Designing a nanobody against the helical face of Dps: a review of the variants

The most distinctive feature of this site is a phenylalanine that sits exposed on a helix of the target, with a second phenylalanine right beside it and acidic and basic residues all around. The target is Dps, a bacterial protein best known for binding DNA and protecting it under stress. A binder here has to cover an oily patch while also answering the charges at its edges.

Target sequence (Dps): MTTKNLIGLDKVASEAISVELNKLLANYQVLYMNTRGYHWNIKGEQFFELHVKFEEIYTDLQTKVDELAERILTVGHTPDHSFSRYLEQSEIKEHIQAYRGKECVSGLVEGFSILVKHQRSILEMAGESNDEGTAALMGDYIREQEKLLWMLNAYLH

The exposed pair is Phe47 and Phe48. Along the same helical stretch lie Glu49, Val52, Lys53, Glu55, Glu56, Ile57 and Asp60. A second helical region supplies Glu144, Lys147, Leu148 and Met151, with Tyr155 near its end, and a loop brings in Ile42, Lys43 and Gly44.

Starting nanobody sequence: EVQLVESGGGLVQPGGSLRLSCAASGRTDSIYAVGWFRQAPGKGRELVASINTRSGSTYYPDSVEGRFTISRDNAKRMVYLQMNSLRAEDTAVYYCAALSSFYDGPFEIYWGQGTQVTVSS

Structure prediction before any mutation:
């Protein structure tokens, strides 16, 4: 009986996790593009710190996009790889014409809040199926992004 | 903590050149970007150049584009500002500033003490 995948995880559980990882991947892609837009278009007195920080953030998002796609492959499924599919699946919406720091940073707070919430849900699913690899990945992202949210929120006040 | 020390300021005639240096010391591994700012009497600080210390990407405002060049030497923990075709309006105190990564520490700009540049006949 082939109830386990290549890495010894339950096939049904891994399929469910891969569906959620693909939704997460879609959210990452939309947030990545929004953050690139913030980096390109930011204006004002805080240009130096924001222009650089937006670049730092989208660079990190790009790295995590690859990690998510490879985790989906590792649990035996195919990562989505089309813009239209990402736009369908993402809860994060495209954010255009944001030119000022508070607009851009508010968009990031909203986006990362969505990511952290979804990653907590995936972490719980992974724990229930003994998928420690996915759980550890989600835990690392959550820890980093909670700190980032605190710092972004401090900027807004 | 990060300490920044500027050098290379001085008196120069219009059309002349100067090279400013910024030496970084302390916990420099978290620095993600370095910028040069200037402040003329009675005015606020103005960014004139920046560099992402990891990617090498640079930025210049229109007022100095084509005349100023920022560069880095990571091995020496140095950042330079080459200023060419200097004008009277470039007269200011020039400050080096460093920005740390969000992921490695607080959202904080570290400032140097400043170095005076005077462009005068």
């Amino acid at each position: 009986m082939t109830t386990k995948n290549l890495i010894g995880l339950d096939k049904v559980a891994s399929e469910a996790i891969s569906v959620e990882l693909n939704k997460l991947l879609a959210n990452y892609q939309v947030l990545y593009m929004n953050t690139r837009g913030y980096h390109w278009n930011i204006k004002g007195e805080q240009f130096f710190e924001l222009h650089v920080k937006f670049e730092e953030i989208y660079t990190d998002l790009q790295t995590k996009v690859d990690e998510l796609a490879e985790r989906i492959l590792t649990v035996g499924h195919t990562p989505d790889h089309s813009f239209s599919r990402y736009l369908e699946q993402s809860e994060i919406k495209e954010h255009i014409q944001a030119y000022r720091g508070k607009e851009c940073v508010s968009g990031l707070v909203e986006g990362f809040s969505i990511l952290v919430k979804h990653q907590r849900s995936i972490l719980e699913m992974a724990g229930e199926s003994n998928d420690e690899g996915t759980a550890a990945l989600m835990g690392d992202y959550i820890r980093e992004q909670e700190k980032l949210l605190w710092m972004l929120n401090a900027y807004l006040h | 903590e990060v300490q920044l020390v500027e050098s290379g300021g001085g008196l120069v005639q219009p059309g002349g050149s100067l090279r400013l240096s910024c030496a970084a010391s302390g916990r420099t591994d978290s620095i993600y970007a370095v910028g040069w700012f200037r402040q003329a009497p009675g005015k606020g600080r103005e960014l004139v150049a920046s560099i992402n210390t990891r990617s090498g990407s640079t930025y210049y405002p229109d007022s100095v584009e084509g005349r100023f060049t920022i560069s880095r030497d990571n091995a020496k923990r140095m950042v330079y500002l080459q200023m060419n075709s200097l004008r009277a309006e470039d007269t200011a105190v020039y400050y080096c500033a460093a920005l740390s990564s969000f992921y490695d520490g607080p959202f904080e700009i570290y400032w140097g003490q400043g170095t005076q540049v005077t462009v005068s006949s």

Binder residues are numbered sequentially along this chain, not by an antibody scheme. In the starting design, the binder's Phe37, Leu47, Ser50, Tyr59 and Leu99 covered the two target phenylalanines, Leu99 also reaching Glu49 and Val52. Asn52 and Ser101 hydrogen-bonded to Glu55 and Glu56. Phe102 lay against Lys53, Ile57, Leu148 and Met151. Every structure and every binding change described here was computed by a model that scores predicted interfaces; nothing was measured.

The first variant carried one mutation, S57T, in CDR2. Computed binding went down, and the starting design remained the current lead. Ser57 had only grazed the target's Glu55, and Thr57 did the same. Ile109 of the binder picked up contacts with Phe48 and Glu49, so the contacts do not explain the drop.

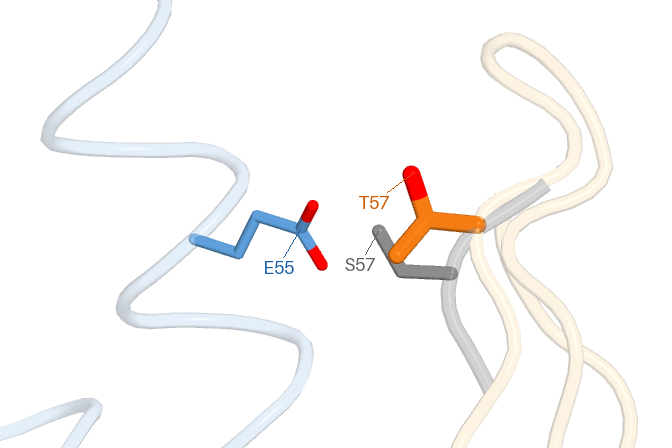
Close-up of S57T, with the old side chain in gray, the new one in orange and the target's Glu55 in blue. Here and below, any dashes link polar atoms that lie close in one sampled model; the description keeps to bonds found in a majority of the models.

The next variant paired Y32K in CDR1 with D104M in CDR3. Computed binding went up, and both mutations were carried forward in a new current lead. Tyr32 had rested on Val52 and Glu56; Lys32 kept Val52 and formed a salt bridge with Glu56. Asp104 had touched nothing consistently, whereas Met104 lay against Glu144 and Leu148. The whole pose shifted too: Tyr59 gained Lys43 and a side-chain hydrogen bond to the backbone of Gly44, Ser50 gained Phe47, and Ala33 lost Val52. Both changes made the binder less negative near target glutamates, which may have helped, but their shares cannot be separated.

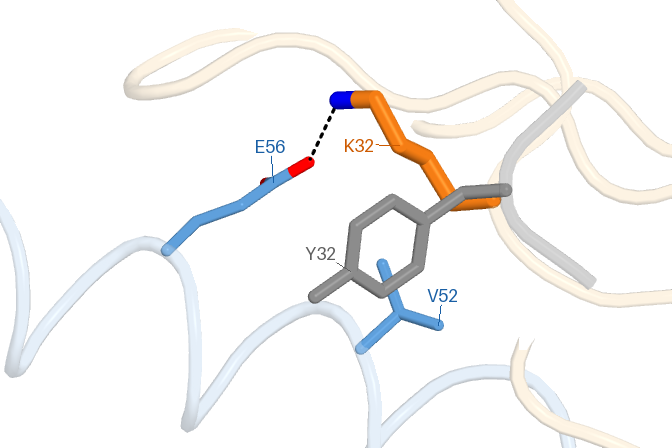
Close-up of Y32K, with the old binder laid onto the new pose, near the target's Val52 and Glu56.

Y59W in CDR2 and Y103H in CDR3 were then made together. Computed binding fell by a large margin, leaving the lead as it was. In the lead, Tyr59 touched Lys43 and Phe47 and hydrogen-bonded to the backbone of Gly44; Trp59 kept only Phe47. Tyr103 had lain against Glu56, Ile57 and Asp60, with a hydrogen bond to Asp60, and His103 held none of this. The salt bridge from Lys32 to Glu56 was also lost. Tryptophan lacks tyrosine's hydroxyl, a likely part of the problem, though the two mutations cannot be told apart.

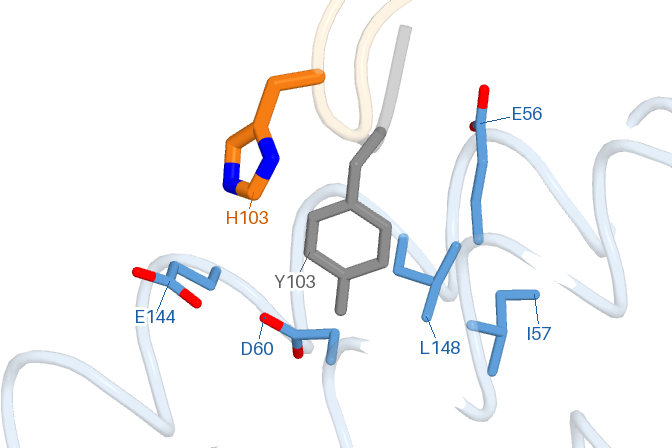
Close-up of Y103H, with the target's Glu56, Ile57, Asp60, Glu144 and Leu148.

Two CDR3 mutations, L99G and G105V, came next. Computed binding dropped sharply, so neither was kept. Leu99 had covered Phe48, Glu49 and Val52, and the backbone of Gly105 had hydrogen-bonded to Lys53. The model could not place this variant reliably, so its new contacts cannot be read. Glycine has no side chain to cover an oily patch, which probably contributed, but the effect of G105V is not known separately.

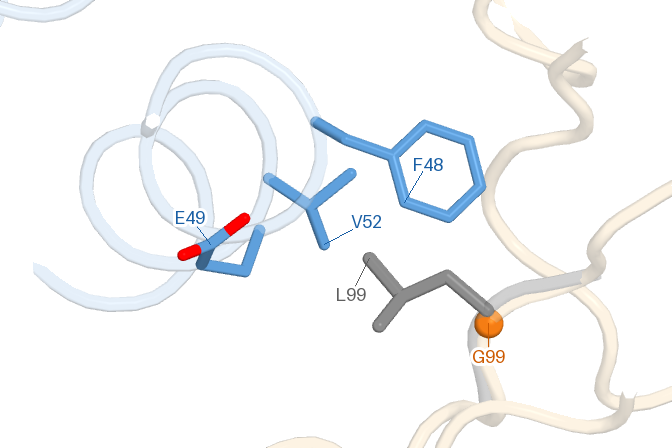
Close-up of L99G, with the variant laid onto the earlier design's pose, near the target's Phe48, Glu49 and Val52.

Another variant combined S50A in CDR2 with L99K in CDR3. Again computed binding went down by a wide margin, and the lead stood. Ser50 had touched both Phe47 and Phe48, and Leu99 had covered Phe48, Glu49 and Val52. No trustworthy pose emerged. A charged lysine is a poor match for the oily Phe48 and Val52, a plausible reason for some of the loss; what S50A did remains open.

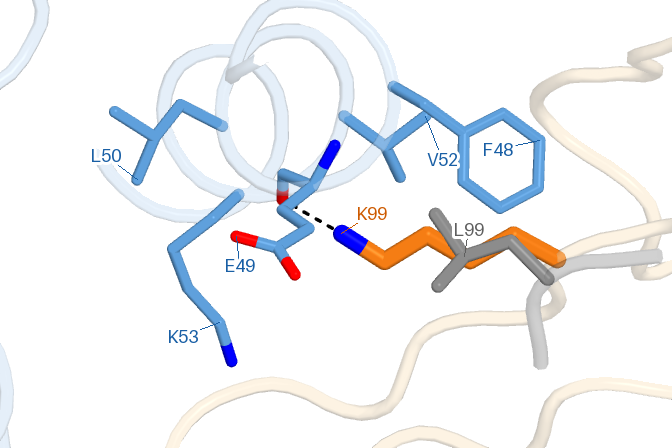
Close-up of L99K, with the target's Phe48, Glu49, Leu50, Val52 and Lys53.

K32R in CDR1 was tested alone. Computed binding held level, and the lead kept its lysine. Lys32 touched Val52 and paired with Glu56; Arg32 did both and added a salt bridge with Glu55. The two residues share a positive charge, which presumably is what matters most here, and the extra ionic contact brought no computed gain.

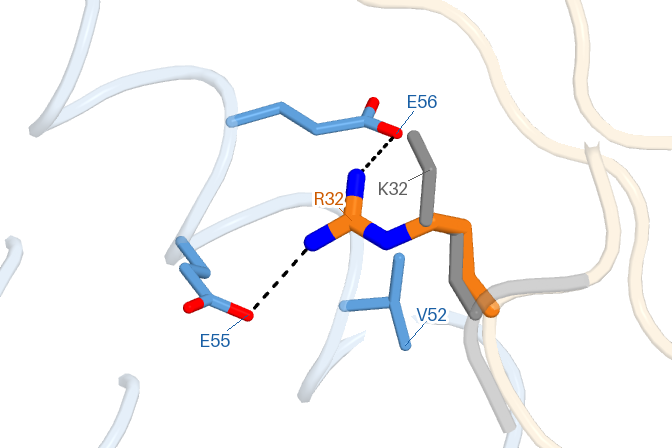
Close-up of K32R, with the target's Val52, Glu55 and Glu56.

The following variant joined G35F in CDR1 to F102L in CDR3. Computed binding fell heavily, and the lead was retained. Gly35 had only brushed Phe48, while Phe102 contributed a hydrogen bond from its backbone to Lys53. The variant's pose was too uncertain to interpret. Phenylalanine is far larger than glycine and may not have fitted at position 35, but F102L could also have played a part.

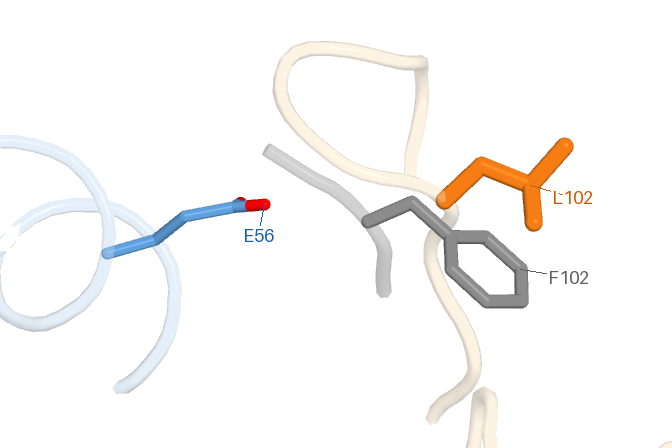
Close-up of F102L, with the target's Glu56.

A33G in CDR1 and Y103T in CDR3 were made together. Computed binding went down a long way, and neither mutation entered the lead. Ala33 had rested on Phe48, which Gly33 only grazed. Tyr103 had covered Glu56, Ile57 and Asp60 and hydrogen-bonded to Asp60; Thr103 kept a slight touch on Glu56. Tyr59 lost Lys43, and Met104 exchanged Glu144 for Asp60. Both replacements are smaller than the originals, so lost coverage is the likeliest reason, without a way to divide it between them.

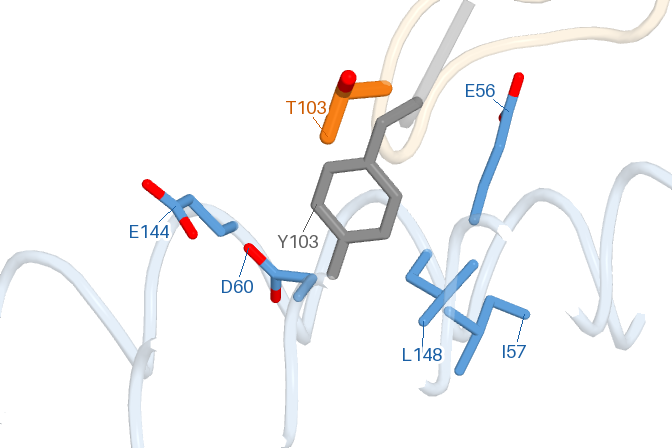
Close-up of Y103T, with the target's Glu56, Ile57, Asp60, Glu144 and Leu148.

N52E in CDR2 was combined with S101R in CDR3. The result was a large fall in computed binding, and the lead did not change. Asn52 had touched His51 and hydrogen-bonded to Glu55, while Ser101 had hydrogen-bonded to Lys53 and Glu56. The new arrangement could not be modelled with confidence. Glu52 would bring a negative charge toward the negative Glu55, a probable source of trouble, though S101R may have added its own.

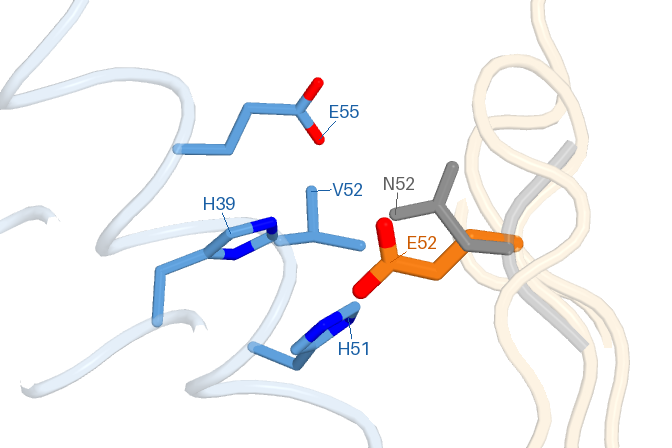
Close-up of N52E, with the variant laid onto the earlier design's pose, near the target's His39, His51, Val52 and Glu55.

A33G returned in the next variant, this time with F107D in CDR3. Computed binding sank far below that of the lead, which was kept. Ala33 had rested on Phe48 and Phe107 on Glu49; the variant had no dependable pose to compare. Asp107 would put like charge near Glu49 and give up an aromatic ring, so it may well have hurt, but A33G shares the result.

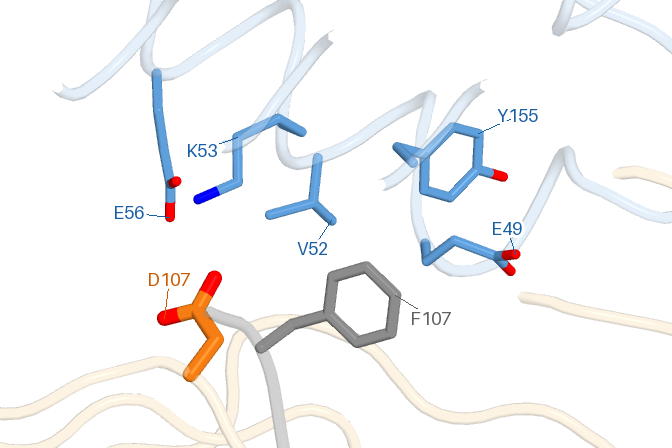
Close-up of F107D, with the variant laid onto the earlier design's pose, near the target's Glu49, Val52, Lys53, Glu56 and Tyr155.

Y59D was a single mutation in CDR2. Computed binding went down by a large amount, so Tyr59 stayed. Asp59 still touched Phe47 but lost Lys43 and the hydrogen bond to the backbone of Gly44. Elsewhere, Lys32 lost its salt bridge with Glu56, Ser50 lost Phe47 and Tyr103 lost Ile57. A short, charged side chain is a poor partner for an aromatic ring and cannot replace tyrosine's reach, which probably accounts for much of the drop.

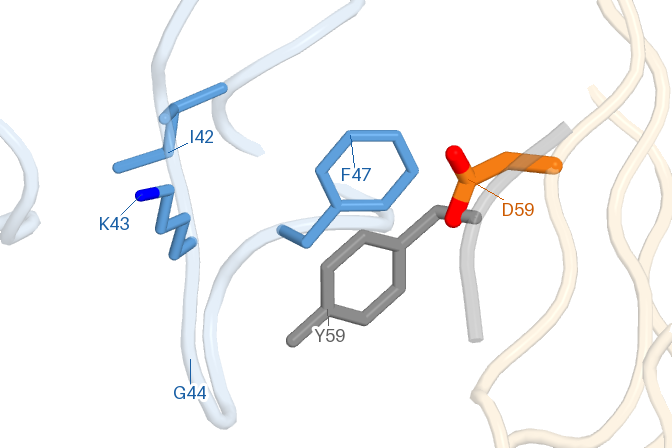
Close-up of Y59D, with the target's Ile42, Lys43, Gly44 and Phe47.

Y59F in CDR2 and L99V in CDR3 formed the next variant. It showed a steep decline in computed binding, and the lead stayed in place. Phe59 kept Phe47 but not Lys43 or the Gly44 hydrogen bond. Val99 still covered Phe48, Glu49 and Val52. Lys32 lost its salt bridge with Glu56, Leu47 lost Phe48 and Ser50 lost Phe47. Phenylalanine is tyrosine without the hydroxyl, so the missing hydrogen bond is a reasonable suspect, though L99V cannot be cleared.

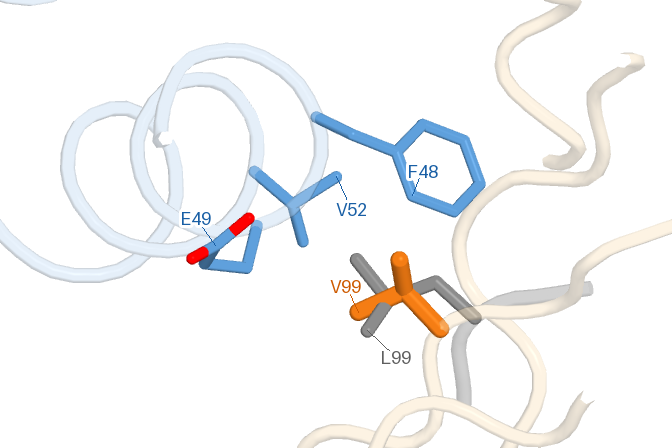
Close-up of L99V, with the target's Phe48, Glu49 and Val52.

Two neighboring loop residues in CDR3 changed in the next variant, S101G and Y103S. Computed binding went down, and the lead was left alone. Ser101 had hydrogen-bonded to Lys53 and Glu56; Gly101 made no lasting contact. Ser103 merely skimmed Glu56, where Tyr103 had also held Ile57 and Asp60. Met104 gained Glu56 and Ile57, but Tyr59 lost Lys43 and Gly44, and Ser50 lost Phe47. Both mutations removed side-chain atoms that had met the target, so the loss is likely shared in some unknown proportion.

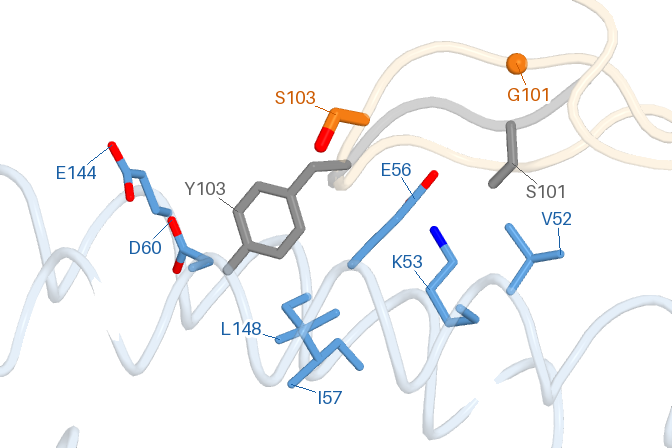
Close-up of Y103S and S101G, with the target's Val52, Lys53, Glu56, Ile57, Asp60, Glu144 and Leu148.

S101Y was tried with F102L, again in CDR3. Computed binding dropped, and neither mutation was adopted. Tyr101 lay against Val52, Lys53 and Glu56 but gave up serine's hydrogen bonds to Lys53 and Glu56. Leu102 lost the backbone hydrogen bond to Lys53 and just reached Glu56. Lys32 lost both Val52 and Glu56, and Ser50 lost Phe47. The larger Tyr101 may have crowded its surroundings, though the part played by F102L is unresolved.

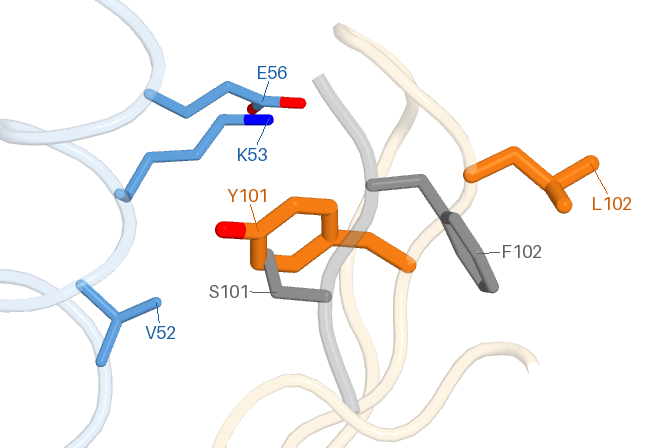
Close-up of S101Y and F102L, with the target's Val52, Lys53 and Glu56.

G105E was a lone mutation in CDR3. Computed binding went up, and Glu105 joined Lys32 and Met104 in a new current lead. Gly105 had offered only a backbone hydrogen bond to Lys53. Glu105 kept it and added a salt bridge with Lys147, while Asn52 lost its hydrogen bond to Glu55. The gain probably came from the pairing of opposite charges.

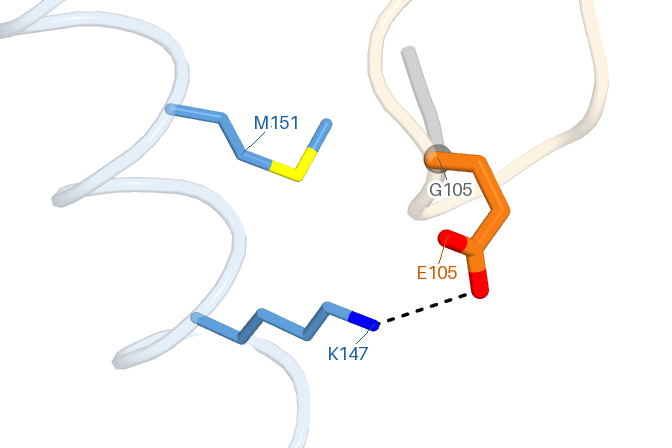
Close-up of G105E, with the target's Lys147 and Met151.

Y59V, another single CDR2 mutation, was made in this updated lead. Computed binding went down, and Tyr59 was retained. Val59 still touched Phe47 but lost Lys43 and the hydrogen bond to the backbone of Gly44. Leu47 also lost Phe48, and Ser50 lost Phe47. Valine is smaller than tyrosine and has no hydroxyl, which fits the loss.

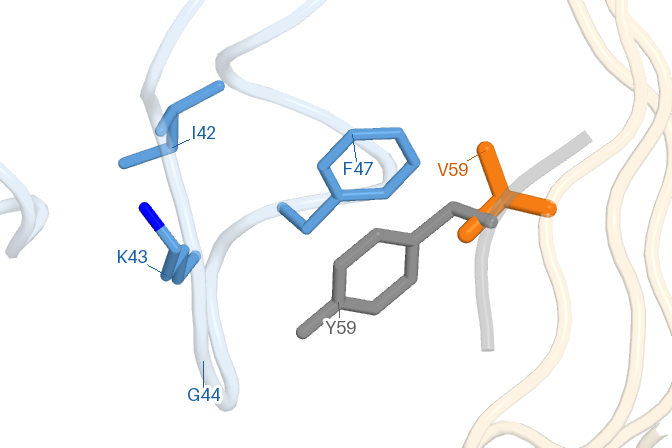
Close-up of Y59V, with the target's Ile42, Lys43, Gly44 and Phe47.

F102T and Y103L, adjacent in CDR3, were changed together. Computed binding went up, and both mutations passed into a new current lead. Thr102 kept the backbone hydrogen bond to Lys53 that Phe102 had made. Leu103 still covered Glu56, Ile57 and Asp60; it gave up tyrosine's hydrogen bond to Asp60 but gained backbone hydrogen bonds to Lys53 and Glu56. Leucine's oily bulk suits Ile57, a likely help, although the pair was never separated.

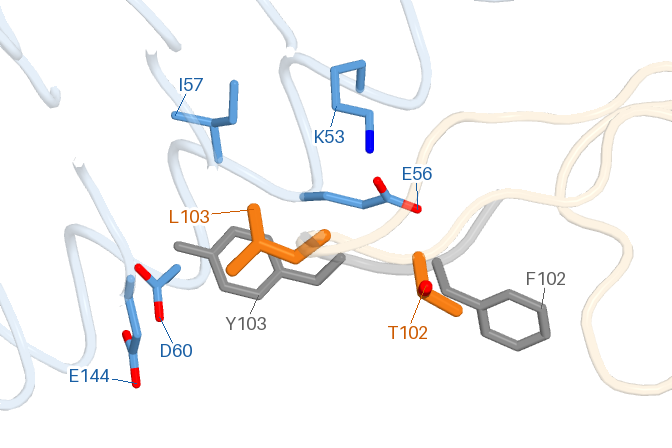
Close-up of Y103L and F102T, with the target's Lys53, Glu56, Ile57, Asp60 and Glu144.

V34Y and G35V, both in CDR1, made up the next variant. Computed binding fell by a large margin, and the lead was unchanged. Val34 and Gly35 had each only brushed Phe48. Tyr34 lost that touch, while Val35 pressed against Phe48. Phe107 gained Lys53, but Ala33 lost Phe48, and Leu47 and Ser50 both lost Phe47. Added bulk in this tight stretch probably disturbed its neighbors, with the blame undivided between the two.

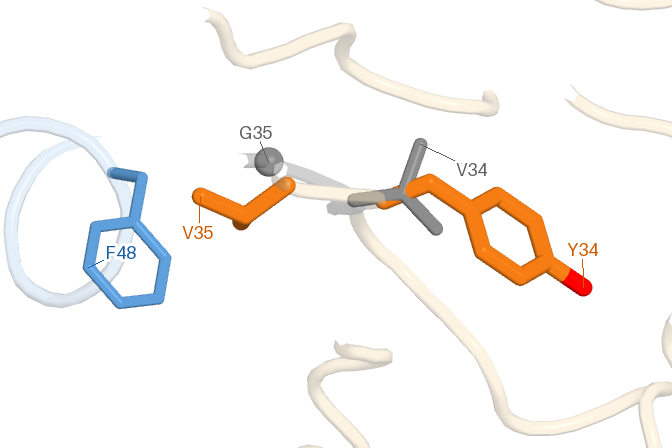
Close-up of G35V and V34Y, with the target's Phe48.

The best design overall was therefore the lead carrying Y32K, D104M, G105E, F102T and Y103L. Its computed binding was up by a large margin on the starting design, and its predicted interface was a confident one.

Sequence of the best design: EVQLVESGGGLVQPGGSLRLSCAASGRTDSIKAVGWFRQAPGKGRELVASINTRSGSTYYPDSVEGRFTISRDNAKRMVYLQMNSLRAEDTAVYYCAALSSTLMEPFEIYWGQGTQVTVSS

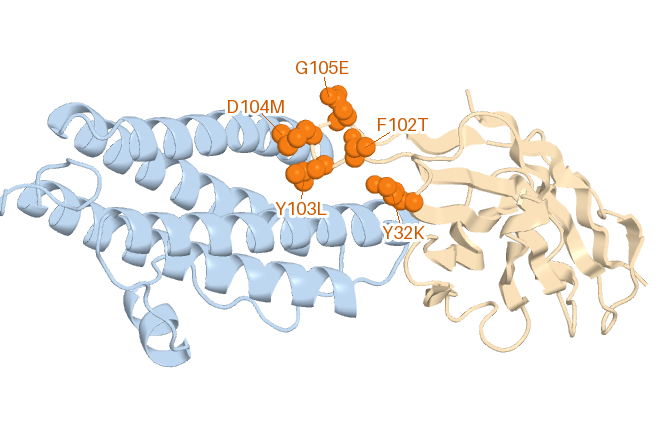
The whole complex of the best design, with the target in pale blue, the binder in pale orange and the side chains that differ from the start as orange spheres.

Taken together, the predictions favor a binder that covers Phe47 and Phe48 with snug, mostly oily contacts and matches the charges around them. In the best design, Ala33, Phe37, Leu47, Ser50, Ala97, Leu99 and Ile109 met that pair. Position 99 appears to want leucine: glycine, lysine and valine all came with large losses, though always beside another mutation. Small residues look safest at 33 to 35, where alanine, valine and glycine served the lead. Glycine at 33 and larger residues at 34 and 35 appeared only in losing pairs.

Position 59 gives the firmest lesson. Tyrosine reached Phe47, Lys43 and the backbone of Gly44, and every replacement lost the last two. Aspartate and valine lowered computed binding on their own; tryptophan and phenylalanine did so in company.

For charge, the predictions favor a positive residue at 32, lysine or arginine alike, facing Glu56, and a glutamate at 105 facing Lys147. Asn52 suits Glu55, and a glutamate there is best avoided, with the caution that it was tested only in a pair. Serine at 101 could hydrogen-bond to Lys53 and Glu56, and glycine, arginine and tyrosine there all belonged to losing pairs.

At 103, leucine covered Glu56, Ile57 and Asp60, whereas histidine, threonine and serine let most or all of that contact go. At 102 the useful contact in the lead came from the backbone, so threonine could stand in for phenylalanine, at least beside Leu103. Met104 reached Glu144 and Lys147 in the best design, but its own worth was never isolated. Phe107 touched Glu49 and Tyr155, and an acidic residue there looks risky. Finally, S57T lowered computed binding with hardly any change in its own contacts, a reminder that a quiet position is not always a free one.